Target, a putative TetR family transcriptional regulator from Actinomycetes: MAESTRRTEIMEAVERLLTRGGINAVTMRAVAAEADVSLRLVQYYGSTKDELLEAVLDRLANKSVERWQARARQQGYESPLEVIKAFLDEALPTDRESQDFHRVGVSMEGLAITDPDMAGRAYQKHLSGLGDHLSGVLQSSGLSATAARCLAMEVMGLAHGVGTLLMAGQLSETDAQTLNRNYLERLGPQLPP

Starting design, a 63-residue minibinder: SFYYVYKYMAKYSKGSPELKKYFKEFLELLKKADLKDSEDIKELYKIYRKFMKALRKVEKAKQ

Computed backbone of the complex, before any changes:
Amino acid sequence: MAESTRRTEIMEAVERLLTRGGINAVTMRAVAAEADVSLRLVQYYGSTKDELLEAVLDRLANKSVERWQARARQQGYESPLEVIKAFLDEALPTDRESQDFHRVGVSMEGLAITDPDMAGRAYQKHLSGLGDHLSGVLQSSGLSATAARCLAMEVMGLAHGVGTLLMAGQLSETDAQTLNRNYLERLGPQLPP
Amino acid sequence: SFYYVYKYMAKYSKGSPELKKYFKEFLELLKKADLKDSEDIKELYKIYRKFMKALRKVEKAKQ
């Protein structure tokens, strides 16, 4: 209980630092200060910055996927189109948690582009896991492996792009939802019933 | 890979006998499956969809 709470406080401190100042804001000392704990306690939960970032990204990715799956369950989860709709709805950064995850993802993407050797393994694993899941859903509906992969990448690209434009003030929430709905209407005929 | 599917099923499998049954079926098929074979992928996702439907029933019963 107390150990779980301290770990959570430290992970949340890393999240806040990432959101405010990106990767460069995350140092072991900054995390300790942000969480109001000793440096030794931070080091207990992660001996390096990279270990803390990996743990935080894994935690955030799991929460995002769980929210997606919960949303899919509520929407009917009977068809590939319903699964993709739930994915697009969850990816749209309309609440604090989804906005924070989107910011962290943009920071990790920027790092992966500018320094491919840096620790972004949890983010790469997350992107791979999403792609594999969406591809699997699409393959299960009858698409070839290649077509399913391409469409999965298209869906992920749309989700990322719409979310970024929304957070950048280029789309209202209503317009972003309309854009996603119009996409799903075009996508539906490409999928078996 | 079935990374997110497995993690999700494992987390919720204890919620009912039906959920345990589908998770067991999934694991048994996964042992035999050729993950390059589209038909095996389809069957694994069919079990997963049944699991998700069963999970929705459990969640409704708790509301």

The site is mostly helical. One stretch of the target, Asp58 to Tyr77, presents the polar side chains Glu66, Gln69 and Arg73. Another offers a packing surface around His133, Gly136 and Val137. The binder meets them with helices 1 and 3. All structures and outcomes here are computational predictions, and real binding may differ.

## Step 1: E59K

E59K is predicted to bind more weakly than the starting design, which remains the baseline. Binder Glu59, in helix 3, forms a salt bridge with target Arg73. The variant cannot be placed reliably, but lysine would replace that attraction with a pairing of like charges.

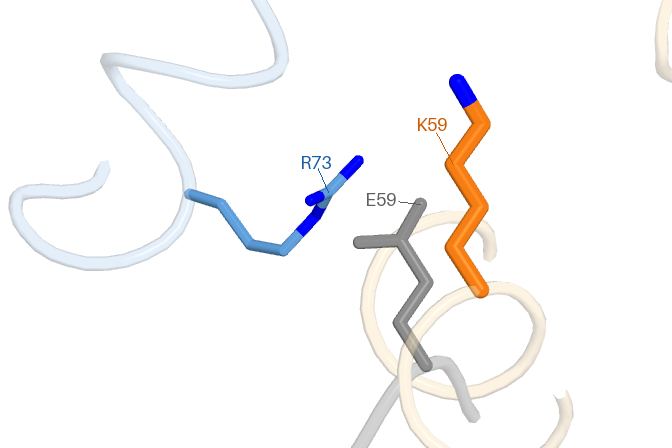
Binder mutation E59K beside target Arg73, with the old side chain in gray, the new one in orange and the target in blue. In every panel, a dashed line is a polar contact in that particular model; the text counts only contacts that most of the models share.

## Step 2: Y3V/Y45E/E59A

Y3V/Y45E/E59A is predicted to bind worse and is dropped. It removes binder Tyr3 from target Lys125, binder Tyr45 from the surface around target His133, and the binder's Glu59 salt bridge. The new arrangement is uncertain, and any of these losses could contribute.

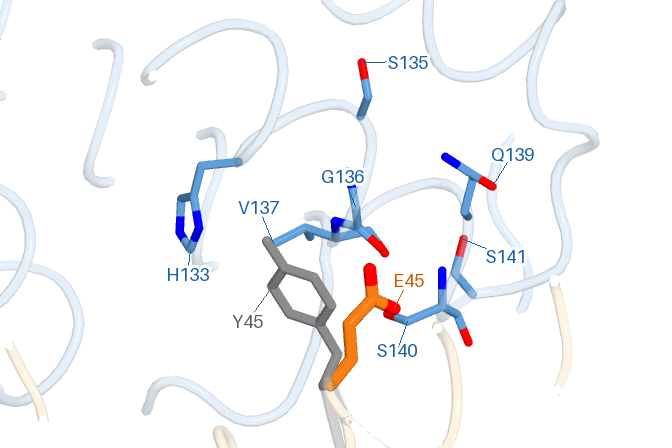
Y45E laid onto the baseline's pose, with target His133, Gly136, Val137 and Ser140.

## Step 3: Y45Q

With Y45Q, predicted binding is weaker, so tyrosine stays. Binder Tyr45, in helix 3, hydrogen-bonds to target His133 and lies across it, Gly136, Val137 and Ser140. No dependable complex emerges with glutamine, which probably cannot cover this surface as a broad ring does.

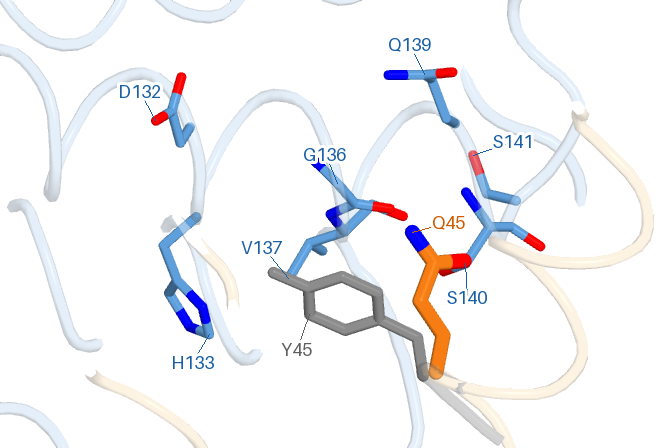
Y45Q superimposed on the baseline, near target His133, Gly136, Val137 and Ser140.

## Step 4: Y3K/Y8E/R56Q

Y3K/Y8E/R56Q is predicted to bind more tightly and becomes the baseline. In binder helix 1, position 3 trades packing against target Lys125 for a salt bridge with target Asp58. Binder Tyr8 touches target Glu66 and Gln69 and hydrogen-bonds to Arg73, whereas Glu8 hydrogen-bonds to Gln69 and forms a salt bridge with Arg73. In helix 3, Gln56 only grazes the target, losing the arginine's bond to the Arg73 backbone.

Binder Tyr4 also shifts from target His126 and Gly129 toward Gln69 and His133. Better charge matching plausibly explains the gain, though no single mutation can be credited.

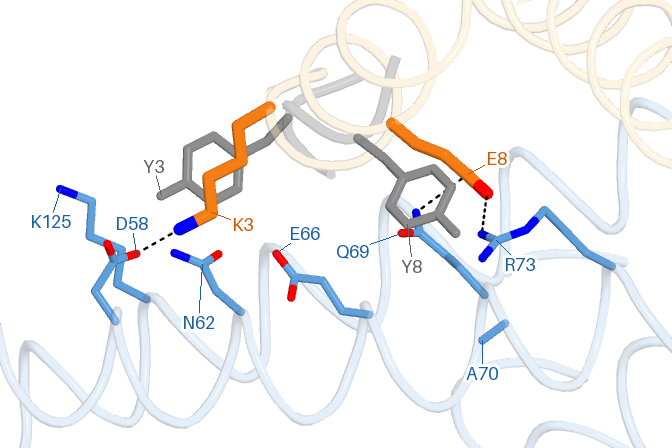
Y8E and Y3K with target Asp58, Glu66, Gln69, Arg73 and Lys125.

## Step 5: R49V

R49V is predicted to bind better and is carried forward. Binder Arg49, in helix 3, hydrogen-bonds to target Ser141 and the backbone of Tyr77 and Glu78. Valine simply rests against Tyr77, while binder Lys53 gains contact with target Tyr77 and Glu78, and binder Tyr48 with target Val137. A compact nonpolar side chain may let its neighbours settle closer.

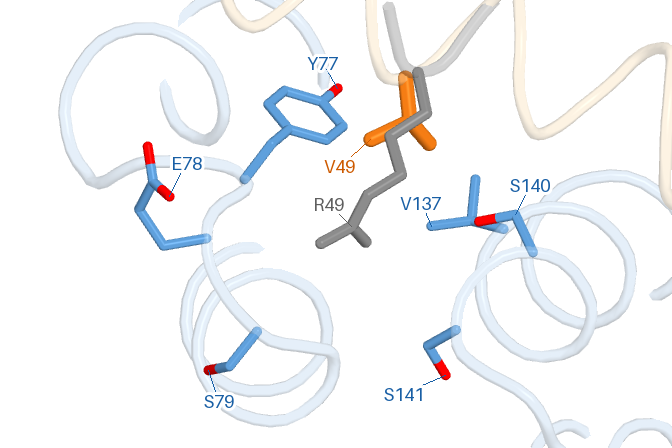
R49V near target Tyr77, Glu78, Ser140 and Ser141.

## Step 6: E8K

Predicted binding is far worse with E8K, and the baseline stands. Binder Glu8 hydrogen-bonds to target Gln69 and pairs with target Arg73. The variant's placement is unresolved, but losing the salt bridge and bringing positive charge toward arginine is a likely cause.

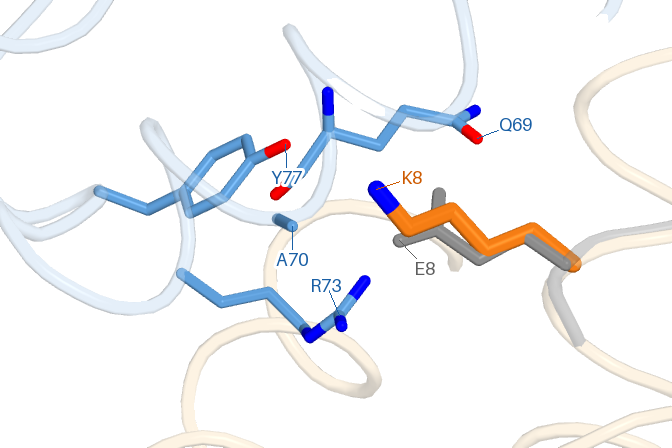
E8K overlaid on the baseline's pose, with target Gln69, Ala70, Arg73 and Tyr77.

## Step 7: Y48F

Y48F leaves predicted binding about the same and is not adopted. Either ring at this helix 3 position sits against target His133 and Val137, suggesting that the hydroxyl adds little in this baseline.

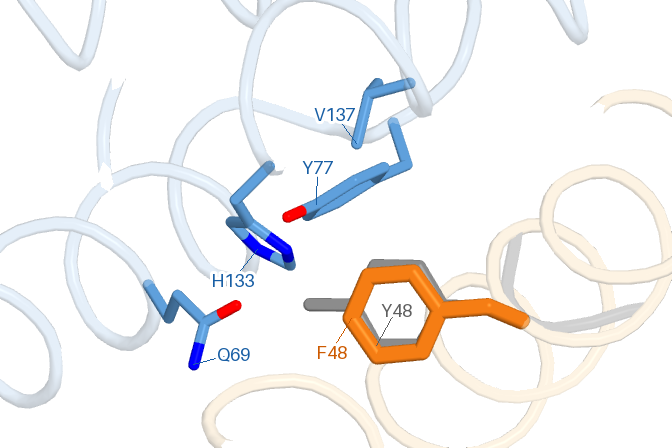
Y48F among target Gln69, Tyr77, His133 and Val137.

## Step 8: M52A

The M52A variant is predicted to bind more tightly and takes over as the baseline. Alanine in binder helix 3 still touches target Arg73 and Tyr77, as methionine does. Binder Tyr4 regains its hydrogen bond to target His126 and its packing against Gly129 and His133. Binder Lys7 loses a salt bridge with target Glu66, and binder Tyr12 loses its hold on Arg73. Removing bulk may allow a better overall fit.

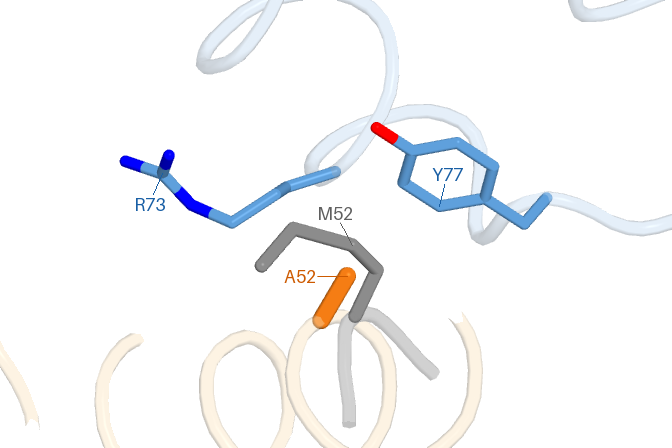
M52A next to target Arg73 and Tyr77.

## Step 9: E8V

E8V is predicted to bind far more weakly and is discarded. Valine still touches target Gln69 but makes neither the hydrogen bond to it nor the salt bridge with target Arg73. Since neutral and positive replacements both do badly, the binder's carboxylate itself appears important.

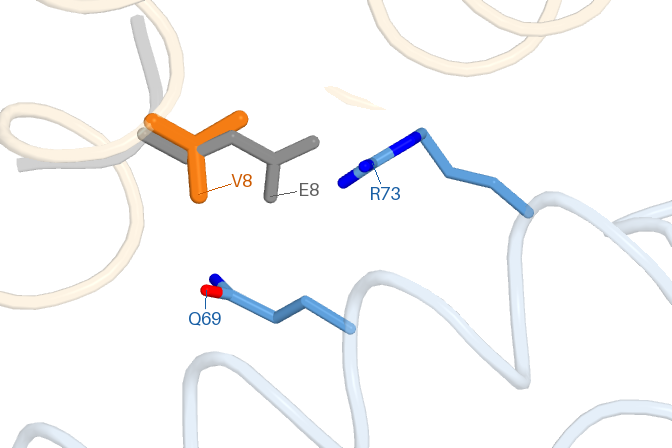
Close-up of E8V with target Gln69 and Arg73.

## Step 10: V5A

With V5A the design is predicted to bind better, giving a new baseline. Valine and alanine at this helix 1 position both only brush target Gln69 and His133, so direct contacts do not explain the gain. It may be indirect: binder Ser1 now packs against target Asp132 and binder Tyr4 against target Leu130, although binder Tyr48 loses a hydrogen bond to Gln69.

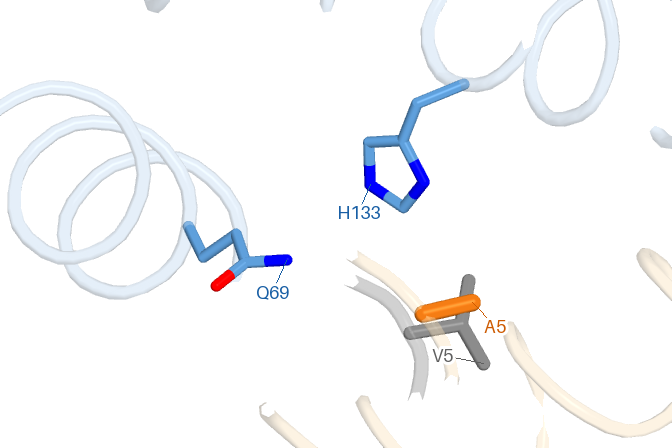
V5A shown with target Gln69 and His133.

## Step 11: K42R

K42R is predicted to bind about as well as the baseline, which is retained. Binder Lys42, in helix 3, scarcely reaches target Gln139 and Ser140. Arginine adds hydrogen bonds to the target backbone at Gln139 and Leu143, without evident benefit, perhaps because water competes for them.

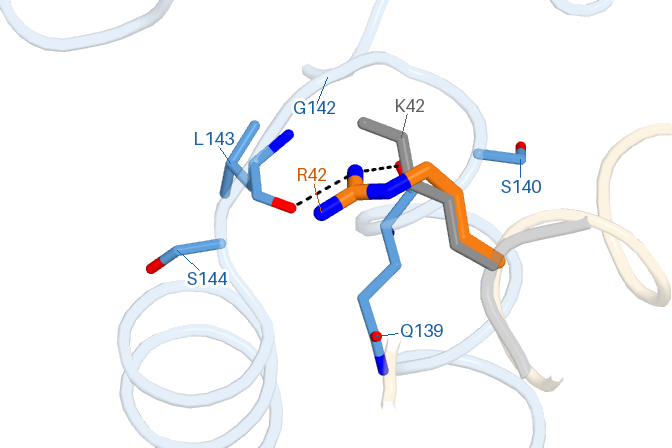
K42R alongside target Gln139, Ser140 and Leu143.

## Step 12: Y12D/V49I/E59R

Y12D/V49I/E59R is predicted to bind far worse and is set aside. In the baseline, binder Tyr12 skims target Arg73, binder Val49 contacts target Tyr77, and binder Glu59 pairs with Arg73. The variant has no trustworthy structure. Charge reversal at position 59 is a suspect, given step 1, but the other mutations may add to the loss.

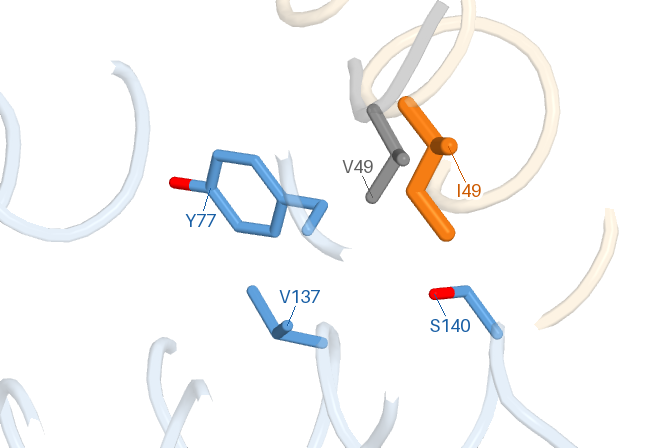
V49I placed onto the baseline's pose, with target Tyr77, Val137 and Ser140.

## Step 13: Q56A

Predicted binding is essentially unchanged by Q56A, and glutamine is kept. Binder Gln56 by now hydrogen-bonds to the backbone of target Arg73 and Gln74. Alanine keeps only the packing against Arg73, while binder Glu59 gains a hydrogen bond to Gln74, which may compensate.

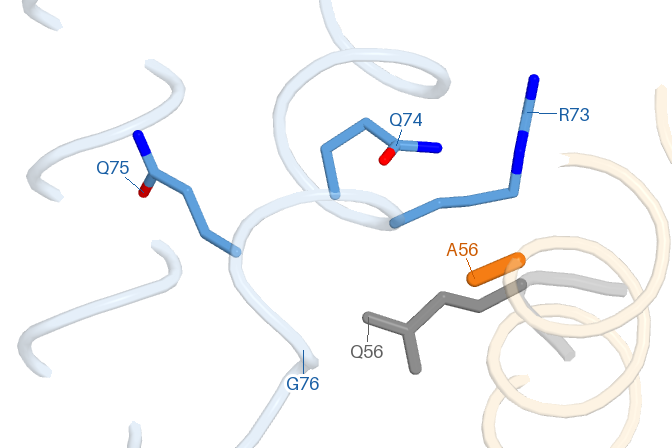
Q56A beside target Arg73, Gln74, Gln75 and Gly76.

## Step 14: S1Y

S1Y is predicted to bind more weakly and is not kept. Ser1, at the binder's N-terminus, lies against target Asp132 and hydrogen-bonds to it through the backbone. Tyrosine hardly meets Asp132, suggesting that its bulk disturbs this close approach.

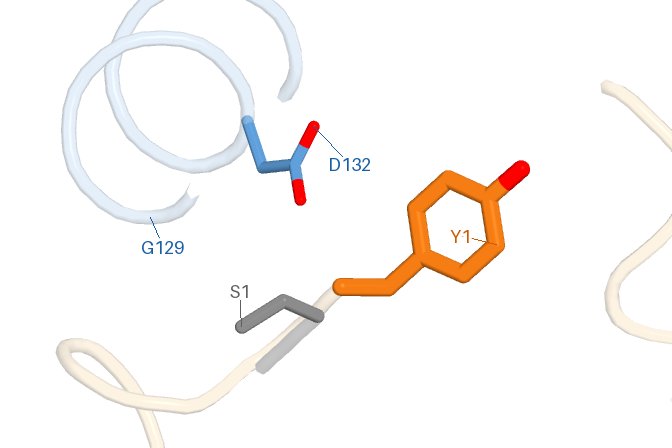
S1Y with target Gly129 and Asp132.

## Step 15: K36D

K36D makes no appreciable difference to predicted binding, so the baseline holds. Neither residue at this binder loop position contacts the target consistently, which probably explains why the charge reversal is tolerated.

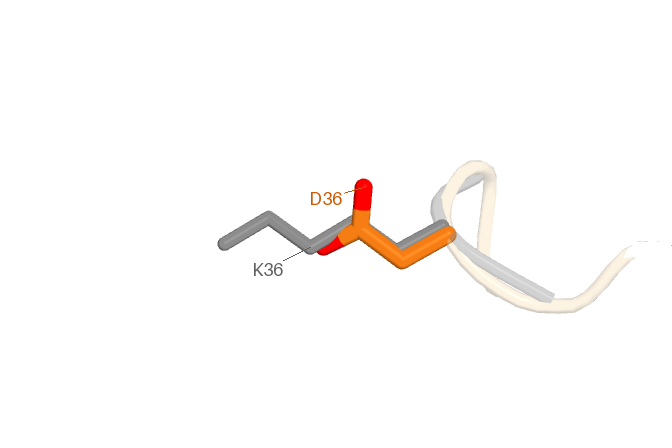
Close-up of K36D, with no target residue near enough to be drawn.

## Final design

The best design carries Y3K/V5A/Y8E/R49V/M52A/R56Q. It is predicted to bind far more tightly than the start, with a confidently modelled interface.

Final sequence: SFKYAYKEMAKYSKGSPELKKYFKEFLELLKKADLKDSEDIKELYKIYVKFAKALQKVEKAKQ

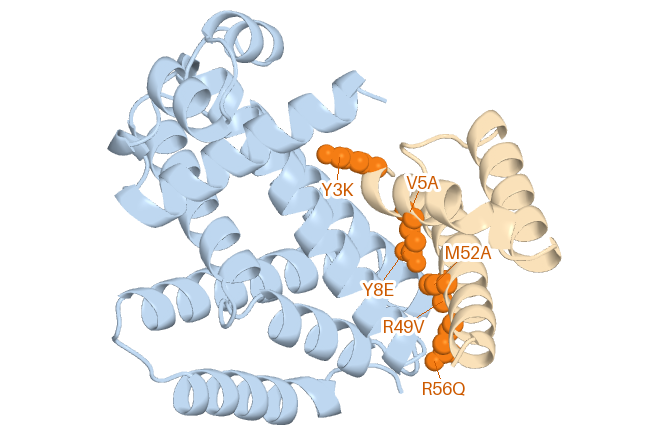
The whole final complex, with the target pale blue, the binder pale orange and side chains that differ from the start as orange spheres.

The predictions favor acidic side chains at binder positions 8 and 59, both paired with target Arg73. Binder Lys3 and Lys11 complement target Asp58 and Glu66, though neither is tested alone. Aromatic rings at binder positions 4, 45 and 48 cover the surface around target His133, with phenylalanine tolerated at 48. Compact residues are favored nearby: alanine at 5, valine at 49 and alanine at 52 (the latter two against target Tyr77), and serine at 1 beside target Asp132.

The changes to avoid, by these predictions, are removing the acid at binder position 8, placing positive charge at 8 or 59, replacing Tyr45 with a flexible polar residue, and putting a bulky ring at position 1. Extra hydrogen bonds from positions 42 and 56 bring little expected gain.